# A minibinder against a response regulatory domain

A phenylalanine stands out at this site, in a helix just beyond a loop carrying proline and aspartate. Nearby, another helix offers the binder oily side chains interspersed with lysines. The target is a response regulatory domain-containing protein from Spirochaetota, possibly just one domain of it, and the binder has 81 residues.

Target sequence: MTKSYLYRKILIIEDDEIFLKPLVKFLTTNQFQVNIANNALTGIDLQDNIKFDIIITDLRMEGMSGAEAITKISAKYPDSKIIVVSGFVKEDEEFKQIKNNTQVCAVYEKPVDFNELLDKIKESL

Starting binder, the first lead: MKPEDLILSPELKKVAEEYLENPDEGKKESGPARLKDGRKVTAYLVLFPKSNKVQVLIEDEDGDSDLHELTFEEFAKVVEN

Predicted complex (target, then binder):
């Protein structure tokens, strides 16, 4: 049974356009409202202005790291849920910073199948 | 916009053929293509061999897009268009 997610807002913090464009289309076709940020600082600015239910973020980005962004967002917005999709998770110092954060619902090593990601998003709402 | 109408540019076709011969999770590429009716489009390809899926986004010059989830067999047919 498929729920309507029309009012559920997703932020994607990702700079890989080749991956991002198909993913955004996939999620919008599944009736989510999706905003994108190419870096953590822009992502935090969006979160301050729009309350997102789900934040999908990389850990390693130029500038502010994803782990720093996750720490800031989770401290300020305790109701948001965070899904991490990163290229090198298990040995990453960024992962160690966030592994015990209760708002982090899943950690995936890139790449993650779109249907797997969708299932996790639905579980987290 | 349908994958059976998609004609990849020669360069993107070569990359797609290489990906079909040596698939790996998350291999991805984008590039110019056209539809059989002559419209210019951009194709975005993302491969997930473990689930036998290829995500194919077709985006026209106006920014309108369609996403298709293909099996590798279906994608191989598209590449041969």
């Amino acid at each position: 049974m498929t729920k309507s997610y029309l009012y559920r807002k997703i932020l994607i913090i990702e700079d890989d356009e080749i991956f991002l464009k198909p993913l955004v289309k996939f999620l919008t076709t599944n009736q989510f409202q999706v905003n994108i940020a190419n870096n953590a600082l822009t992502g935090i600015d969006l979160q301050d202005n729009i309350k997102f239910d789900i934040i999908i973020t990389d850990l390693r980005m130029e500038g502010m790291s994803g782990a720093e962004a996750i720490t800031k967002i989770s401290a300020k917005y305790p109701d948001s849920k965070i899904i991490v999709v990163s290229g090198f998770v298990k040995e990453d110092e960024e992962f160690k910073q966030i592994k015990n954060n209760t708002q982090v619902c899943a950690v995936y090593e890139k790449p993650v199948d779109f249907n797997e990601l969708l299932d996790k998003i639905k579980e987290s709402l | 916009m349908k994958p059976e109408d998609l004609i990849l540019s020669p360069e993107l076709k070569k990359v797609a053929e290489e990906y079909l011969e040596n698939p790996d999770e998350g291999k991805k590429e984008s590039g110019p293509a056209r539809l059989k009716d002559g419209r210019k489009v951009t194709a975005y390809l993302v491969l997930f061999p473990k689930s036998n899926k290829v995500q194919v986004l077709i985006e026209d010059e106006d920014g309108d897009s369609d996403l298709h989830e293909l099996t590798f067999e279906e994608f191989a047919k598209v590449v041969e268009n």

All structures and binding effects here come from computer prediction, not laboratory measurement. Each candidate is made from the current lead and compared with it. Replacements are always in the binder.

## The binder's sheet and the loop at position 48

Which binds more tightly, the current lead or a candidate with Lys28 to Gln, Leu57 to Gly and Glu69 to Gln?

Prediction: The lead, by far. The candidate cannot be placed reliably. In the lead, the binder's Lys28 forms a salt bridge with target Asp16, Leu57 rests against target Lys21, Pro22 and Lys25, and Glu69 hydrogen-bonds to target Asn115. Lost charge or lost nonpolar surface could be responsible.

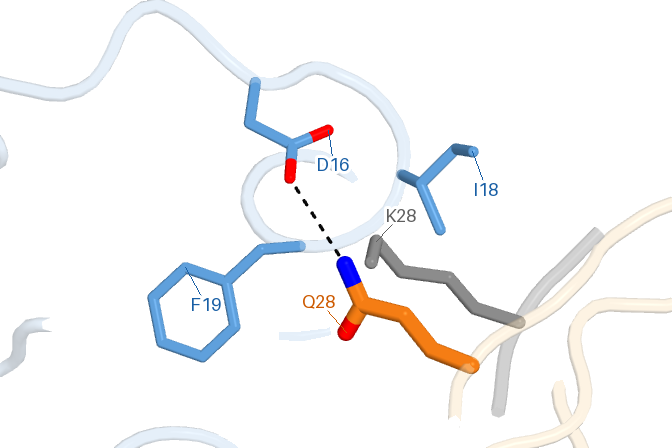
Lys28 to Gln near target Asp16, Ile18 and Phe19, with the old side chain gray, the new one orange and target residues blue. Throughout, dashed lines are the polar contacts of just the one model drawn; the text counts only contacts that most of the models share.

Does a candidate with Lys28 to Leu, Leu57 to Glu and Glu69 to Tyr retain less affinity?

Prediction: Yes, far less, and no dependable binding arrangement emerges. Leucine cannot pair with target Asp16, and glutamate puts charge where Leu57 covered target Pro22, but the individual effects are inseparable.

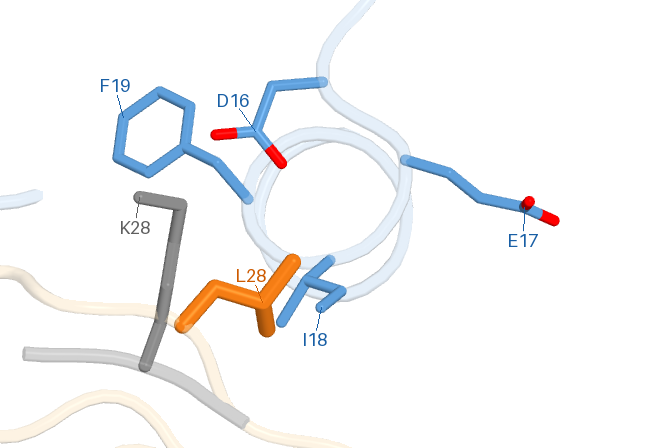
Lys28 to Leu, overlaid on the earlier pose, near target Asp16, Ile18 and Phe19.

Is affinity lost with Phe48 to Tyr, Leu57 to Val and Glu59 to Asp?

Prediction: Yes, heavily, and the pose is uncertain. Tyrosine adds a hydroxyl to a ring lying along target Pro111 to Phe114. The other replacements shorten side chains that reach target Lys21, perhaps straining Glu59's salt bridge.

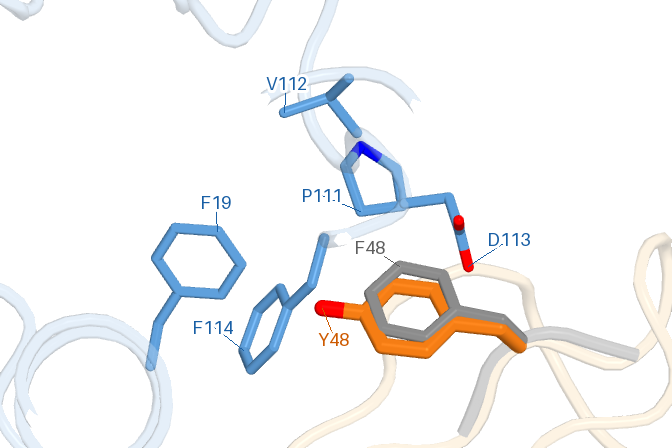
Phe48 to Tyr, overlaid on the earlier pose, near target Pro111 to Phe114.

Does Phe48 to Met alone enhance binding?

Prediction: Yes, and this candidate becomes the lead. Of the ring's former partners, methionine keeps only target Pro111. However, the binder's Val46 now meets target Phe19 and Leu67 meets target Phe114, though Glu69 loses its hydrogen bond. A slimmer loop residue may let the sheet settle better.

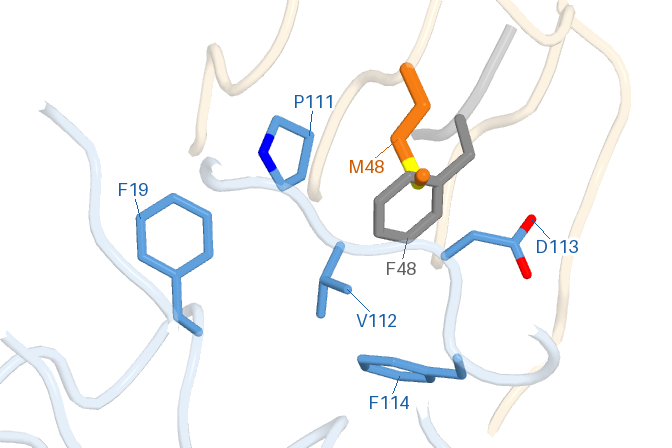
Phe48 to Met beside target Phe19 and Pro111 to Phe114.

Suppose Lys28 to Met is introduced in the second strand. What happens to binding?

Prediction: It probably weakens. Methionine keeps target Phe19 and reaches target Lys110 and Pro111, but gives up Ile18 and the Asp16 salt bridge. The new contacts apparently do not compensate in this lead.

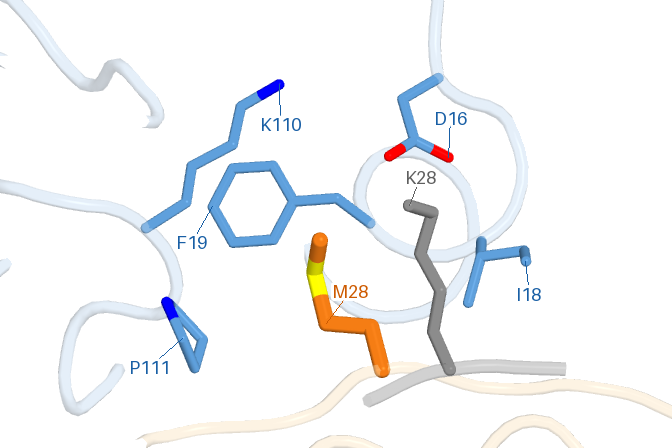
Lys28 to Met among target Asp16, Ile18, Phe19, Lys110 and Pro111.

## Around the target's phenylalanines

Which binds more tightly, the lead or a candidate with Lys53 to Arg, Gln55 to Trp and Asp62 to Asn?

Prediction: The candidate, which takes over as lead. Gln55, on the fourth strand, touched target Phe114; tryptophan spans target Phe26 and Phe114 and hydrogen-bonds to Asp113. Arg53 drops lysine's salt bridge with target Asp113, and position 62 has no steady contact either way. The broad ring is a plausible contributor, but it is not tested alone.

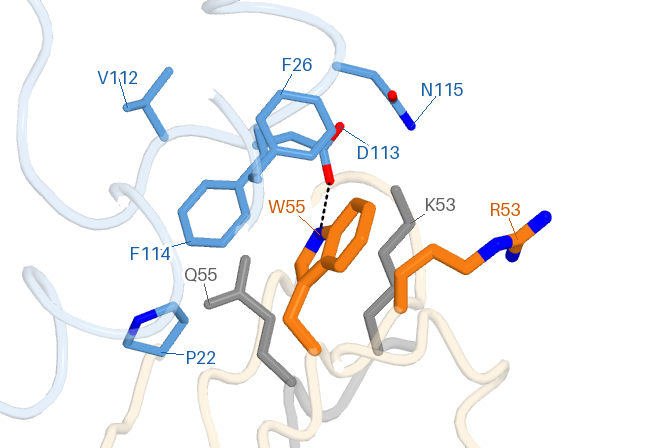
Gln55 to Trp and Lys53 to Arg near target Phe26, Asp113 and Phe114.

Does Lys28 to Met, made in this new lead, leave less affinity?

Prediction: No, about the same remains, and the lead stays. Methionine again trades target Asp16 and Ile18 for Lys110 and Pro111. This time the binder's Val46 gains target Pro22 and Pro111, possibly offsetting the lost bridge.

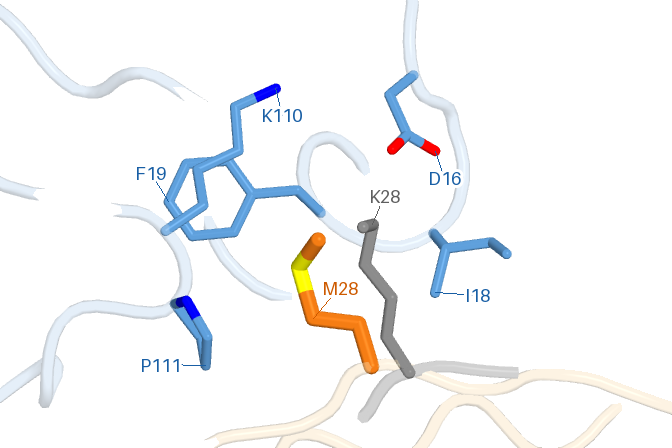
Lys28 to Met near target Asp16, Phe19, Lys110 and Pro111.

Does Leu67 to Phe, in the fifth strand, cost affinity?

Prediction: Yes, a great deal. Leucine sits against target Pro22 and Phe26, whereas phenylalanine keeps Pro22 but swaps Phe26 for Phe114. The binder's Met48 also loses target Val112 and Asp113. The ring may fit this space poorly.

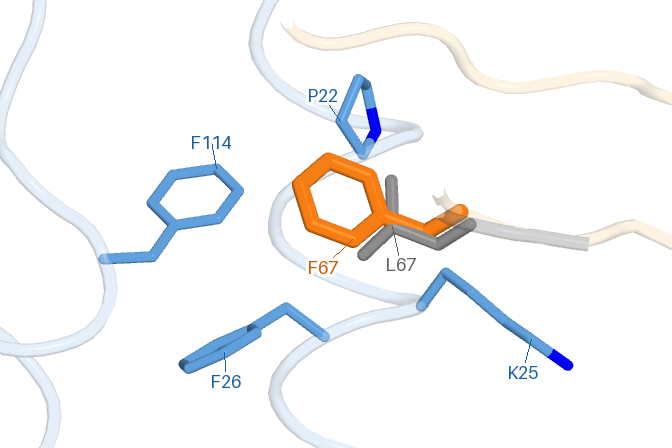
Leu67 to Phe near target Pro22, Phe26 and Phe114.

Does Ser51 to Tyr, in a binder loop, enhance binding?

Prediction: No, binding is essentially unaltered, so serine stays. Its hydrogen bond to target Asp113 gives way to a ring contact there and a hydrogen bond to target Glu116, seemingly an even exchange.

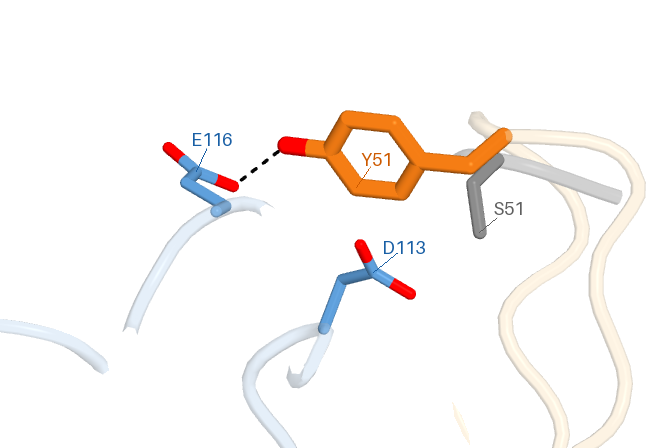
Ser51 to Tyr beside target Asp113 and Glu116.

Suppose Leu67 to Arg is introduced. How does binding respond?

Prediction: It likely weakens sharply, with no trustworthy pose. A long, charged side chain presumably suits target Pro22 and Phe26 less well than compact, nonpolar leucine.

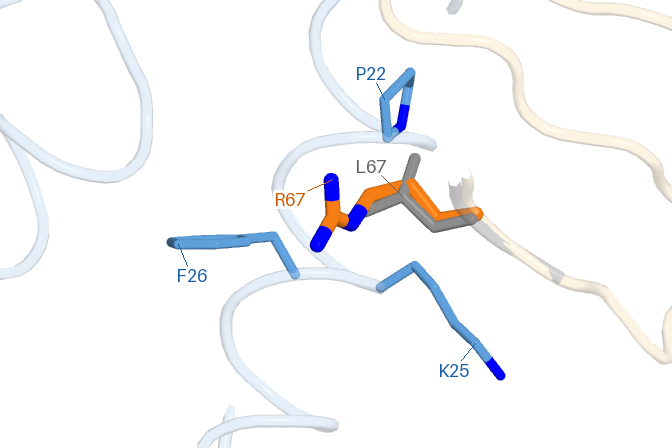
Leu67 to Arg near target Pro22, Lys25 and Phe26.

Which binds more tightly, the lead or a candidate with Leu67 to Met?

Prediction: The lead, by a wide margin. Like phenylalanine, methionine keeps target Pro22 but exchanges Phe26 for Phe114. Being nonpolar seems insufficient here; leucine's branched shape may matter.

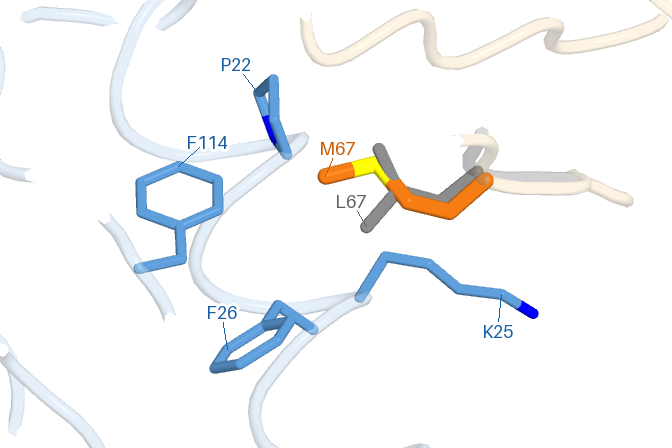
Leu67 to Met near target Pro22, Phe26 and Phe114.

## Polar contacts and their neighbours

Does a candidate with Glu69 to Asp retain less affinity?

Prediction: Yes, much less. In this lead, glutamate hydrogen-bonds to target Asn115 despite lying near the like charge of target Asp113. Aspartate, one carbon shorter, only grazes Asn115. Reach may matter, although the Met48 candidate improves while losing that same bond.

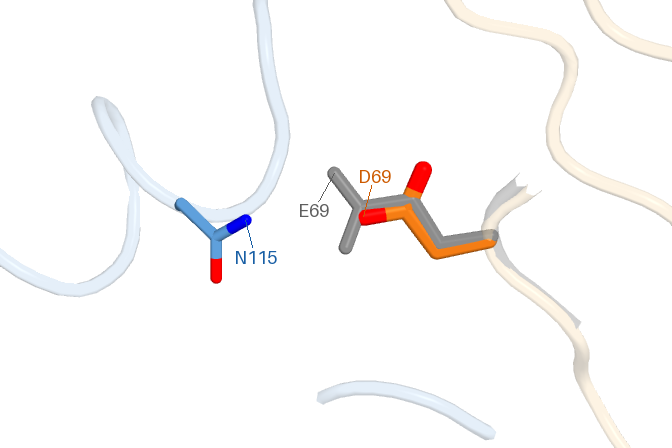
Glu69 to Asp beside target Asn115.

Is affinity lost with Leu47 to Trp, Glu59 to Ile and Leu67 to Val?

Prediction: Yes, severely, and the binder finds no convincing placement. Leu47 hardly meets the target. Isoleucine cannot form Glu59's salt bridge with target Lys21, and valine has less reach toward target Phe26, but no single cause is isolated.

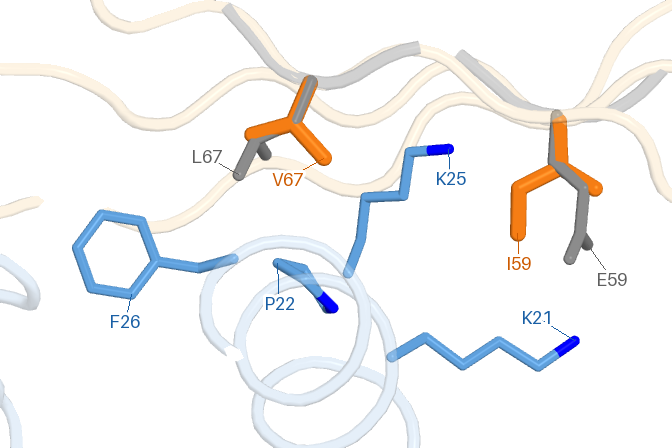
Leu67 to Val and Glu59 to Ile, overlaid on the earlier pose, near target Lys21, Pro22 and Phe26.

Do Lys28 to Glu, Leu57 to Tyr and Leu67 to Asp together enhance binding?

Prediction: No, they greatly reduce it, and the binder shifts. Glu28 leaves target Asp16, which could repel it, and lies against target Phe19, Pro22 and Phe114. Tyr57 keeps only target Lys25, while Asp67 moves to target Thr29. Neither covers Pro22 as the leucines did.

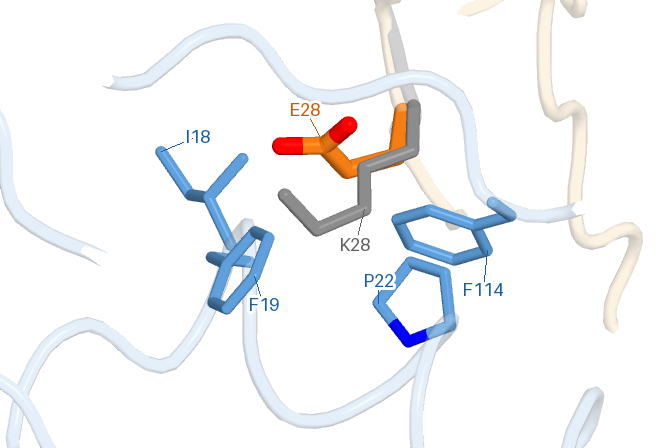
Lys28 to Glu, with the old binder overlaid on the new pose, near target Phe19, Pro22 and Phe114.

Suppose Lys28 to Ile, Leu47 to Phe and Asp66 to Lys are combined. What happens?

Prediction: Binding probably falls steeply. Ile28 touches target Ile18, Phe19 and Pro111 without the Asp16 bridge, while positions 47 and 66 remain marginal. The binder's Tyr44 loses its hydrogen bond to target Lys21, and Leu67 leaves target Pro22. Since Met28 is tolerated in this lead, the missing bridge alone is an unlikely explanation.

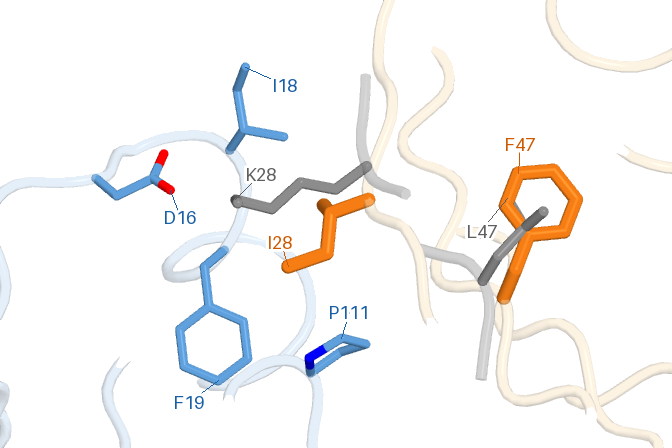
Lys28 to Ile and Leu47 to Phe near target Asp16, Ile18, Phe19 and Pro111.

## The target's loop and lysine-bearing helix

Which binds more tightly, the lead or a candidate with Met48 to Pro?

Prediction: The candidate, which becomes the lead. Methionine by now runs along target Pro111 to Phe114; proline touches just Val112 and Asp113. The binder's Val46 gains target Pro22 and Pro111, although Trp55 loses target Phe26. Proline may stiffen the loop and leave its neighbours room.

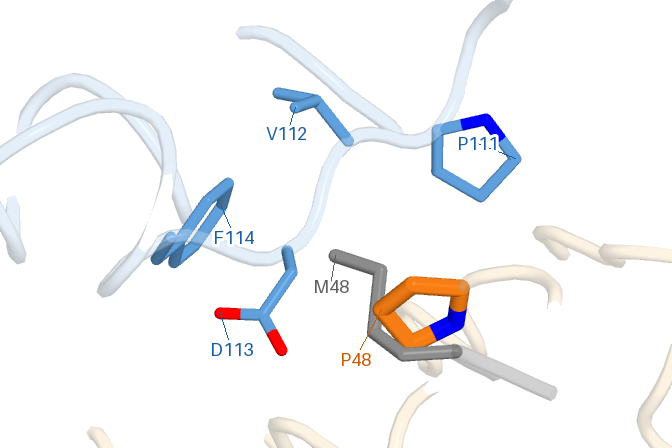
Met48 to Pro beside target Pro111 to Phe114.

Does a candidate with Ser30 to Gly, Tyr44 to Glu and Leu57 to Ala retain less affinity?

Prediction: Yes, far less, and its position is unresolved. The original residues together cover target Ile18, Lys21, Pro22 and Lys25, with Tyr44 hydrogen-bonding to Lys21. Shrinking them all probably strips away too much contact surface.

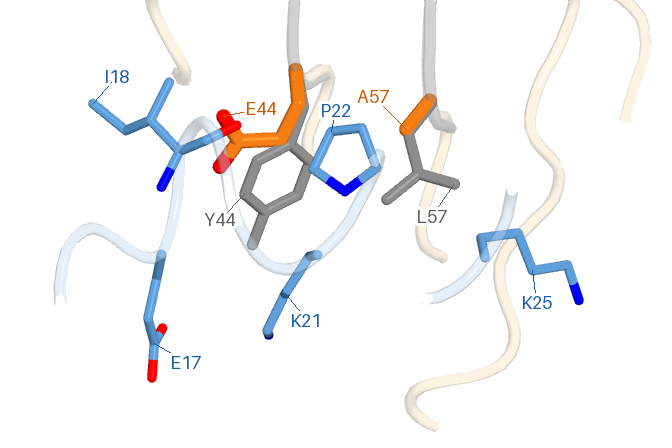
Tyr44 to Glu and Leu57 to Ala, overlaid on the earlier pose, near target Ile18, Lys21, Pro22 and Lys25.

Does Ser65 to Lys cost affinity?

Prediction: Yes, drastically, leaving no credible pose. The binder's Ser65 makes a backbone hydrogen bond with target Lys25. Lysine could in principle keep that bond, so its bulk, or repulsion from target Lys21 and Lys25, is the likelier trouble.

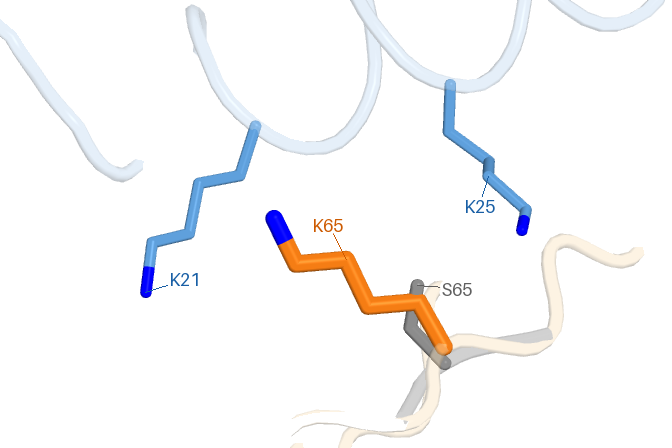
Ser65 to Lys, overlaid on the earlier pose, near target Lys21 and Lys25.

## The whole interface

The best design carries Pro48, Arg53, Trp55 and Asn62. It is predicted to bind far better than the start, and its interface is modelled with confidence.

Final sequence: MKPEDLILSPELKKVAEEYLENPDEGKKESGPARLKDGRKVTAYLVLPPKSNRVWVLIEDENGDSDLHELTFEEFAKVVEN

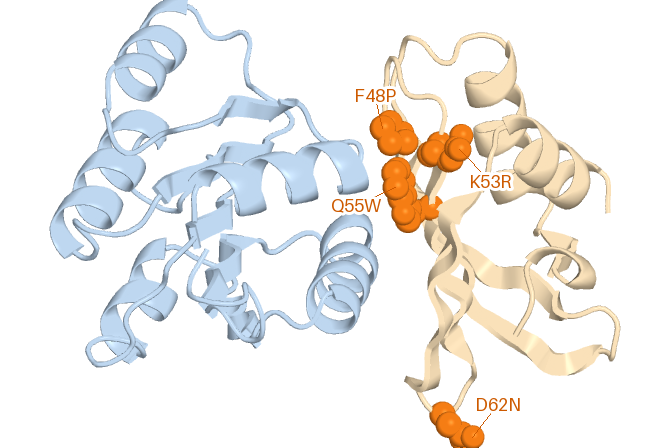
The final complex, with the target pale blue, the binder pale orange and side chains that differ from the start as orange spheres.

The predictions favor a nonpolar centre, with the binder's Val46, Leu57 and Leu67 around target Pro22 and Tyr44 alongside. Leu67, which also meets target Phe26, has the clearest support, since phenylalanine, methionine and arginine each fare far worse. Evidence for Tyr44 and Leu57 comes only from combined replacements. Against the target's loop, compact proline is preferred at binder position 48, and the broad ring of Trp55, introduced with other changes, lies beside target Phe114.

Around that centre, the predictions favor keeping the binder's Glu59 opposite target Lys21, Glu69 within reach of target Asn115, and small, neutral Ser65 by target Lys25. Lys28 opposite target Asp16 is preferable, though one lead tolerates methionine, and position 51 accepts serine or tyrosine. The changes to avoid are reshaping or charging Leu67, shortening Glu69, putting lysine at position 65, and thinning the cover over the target's helix.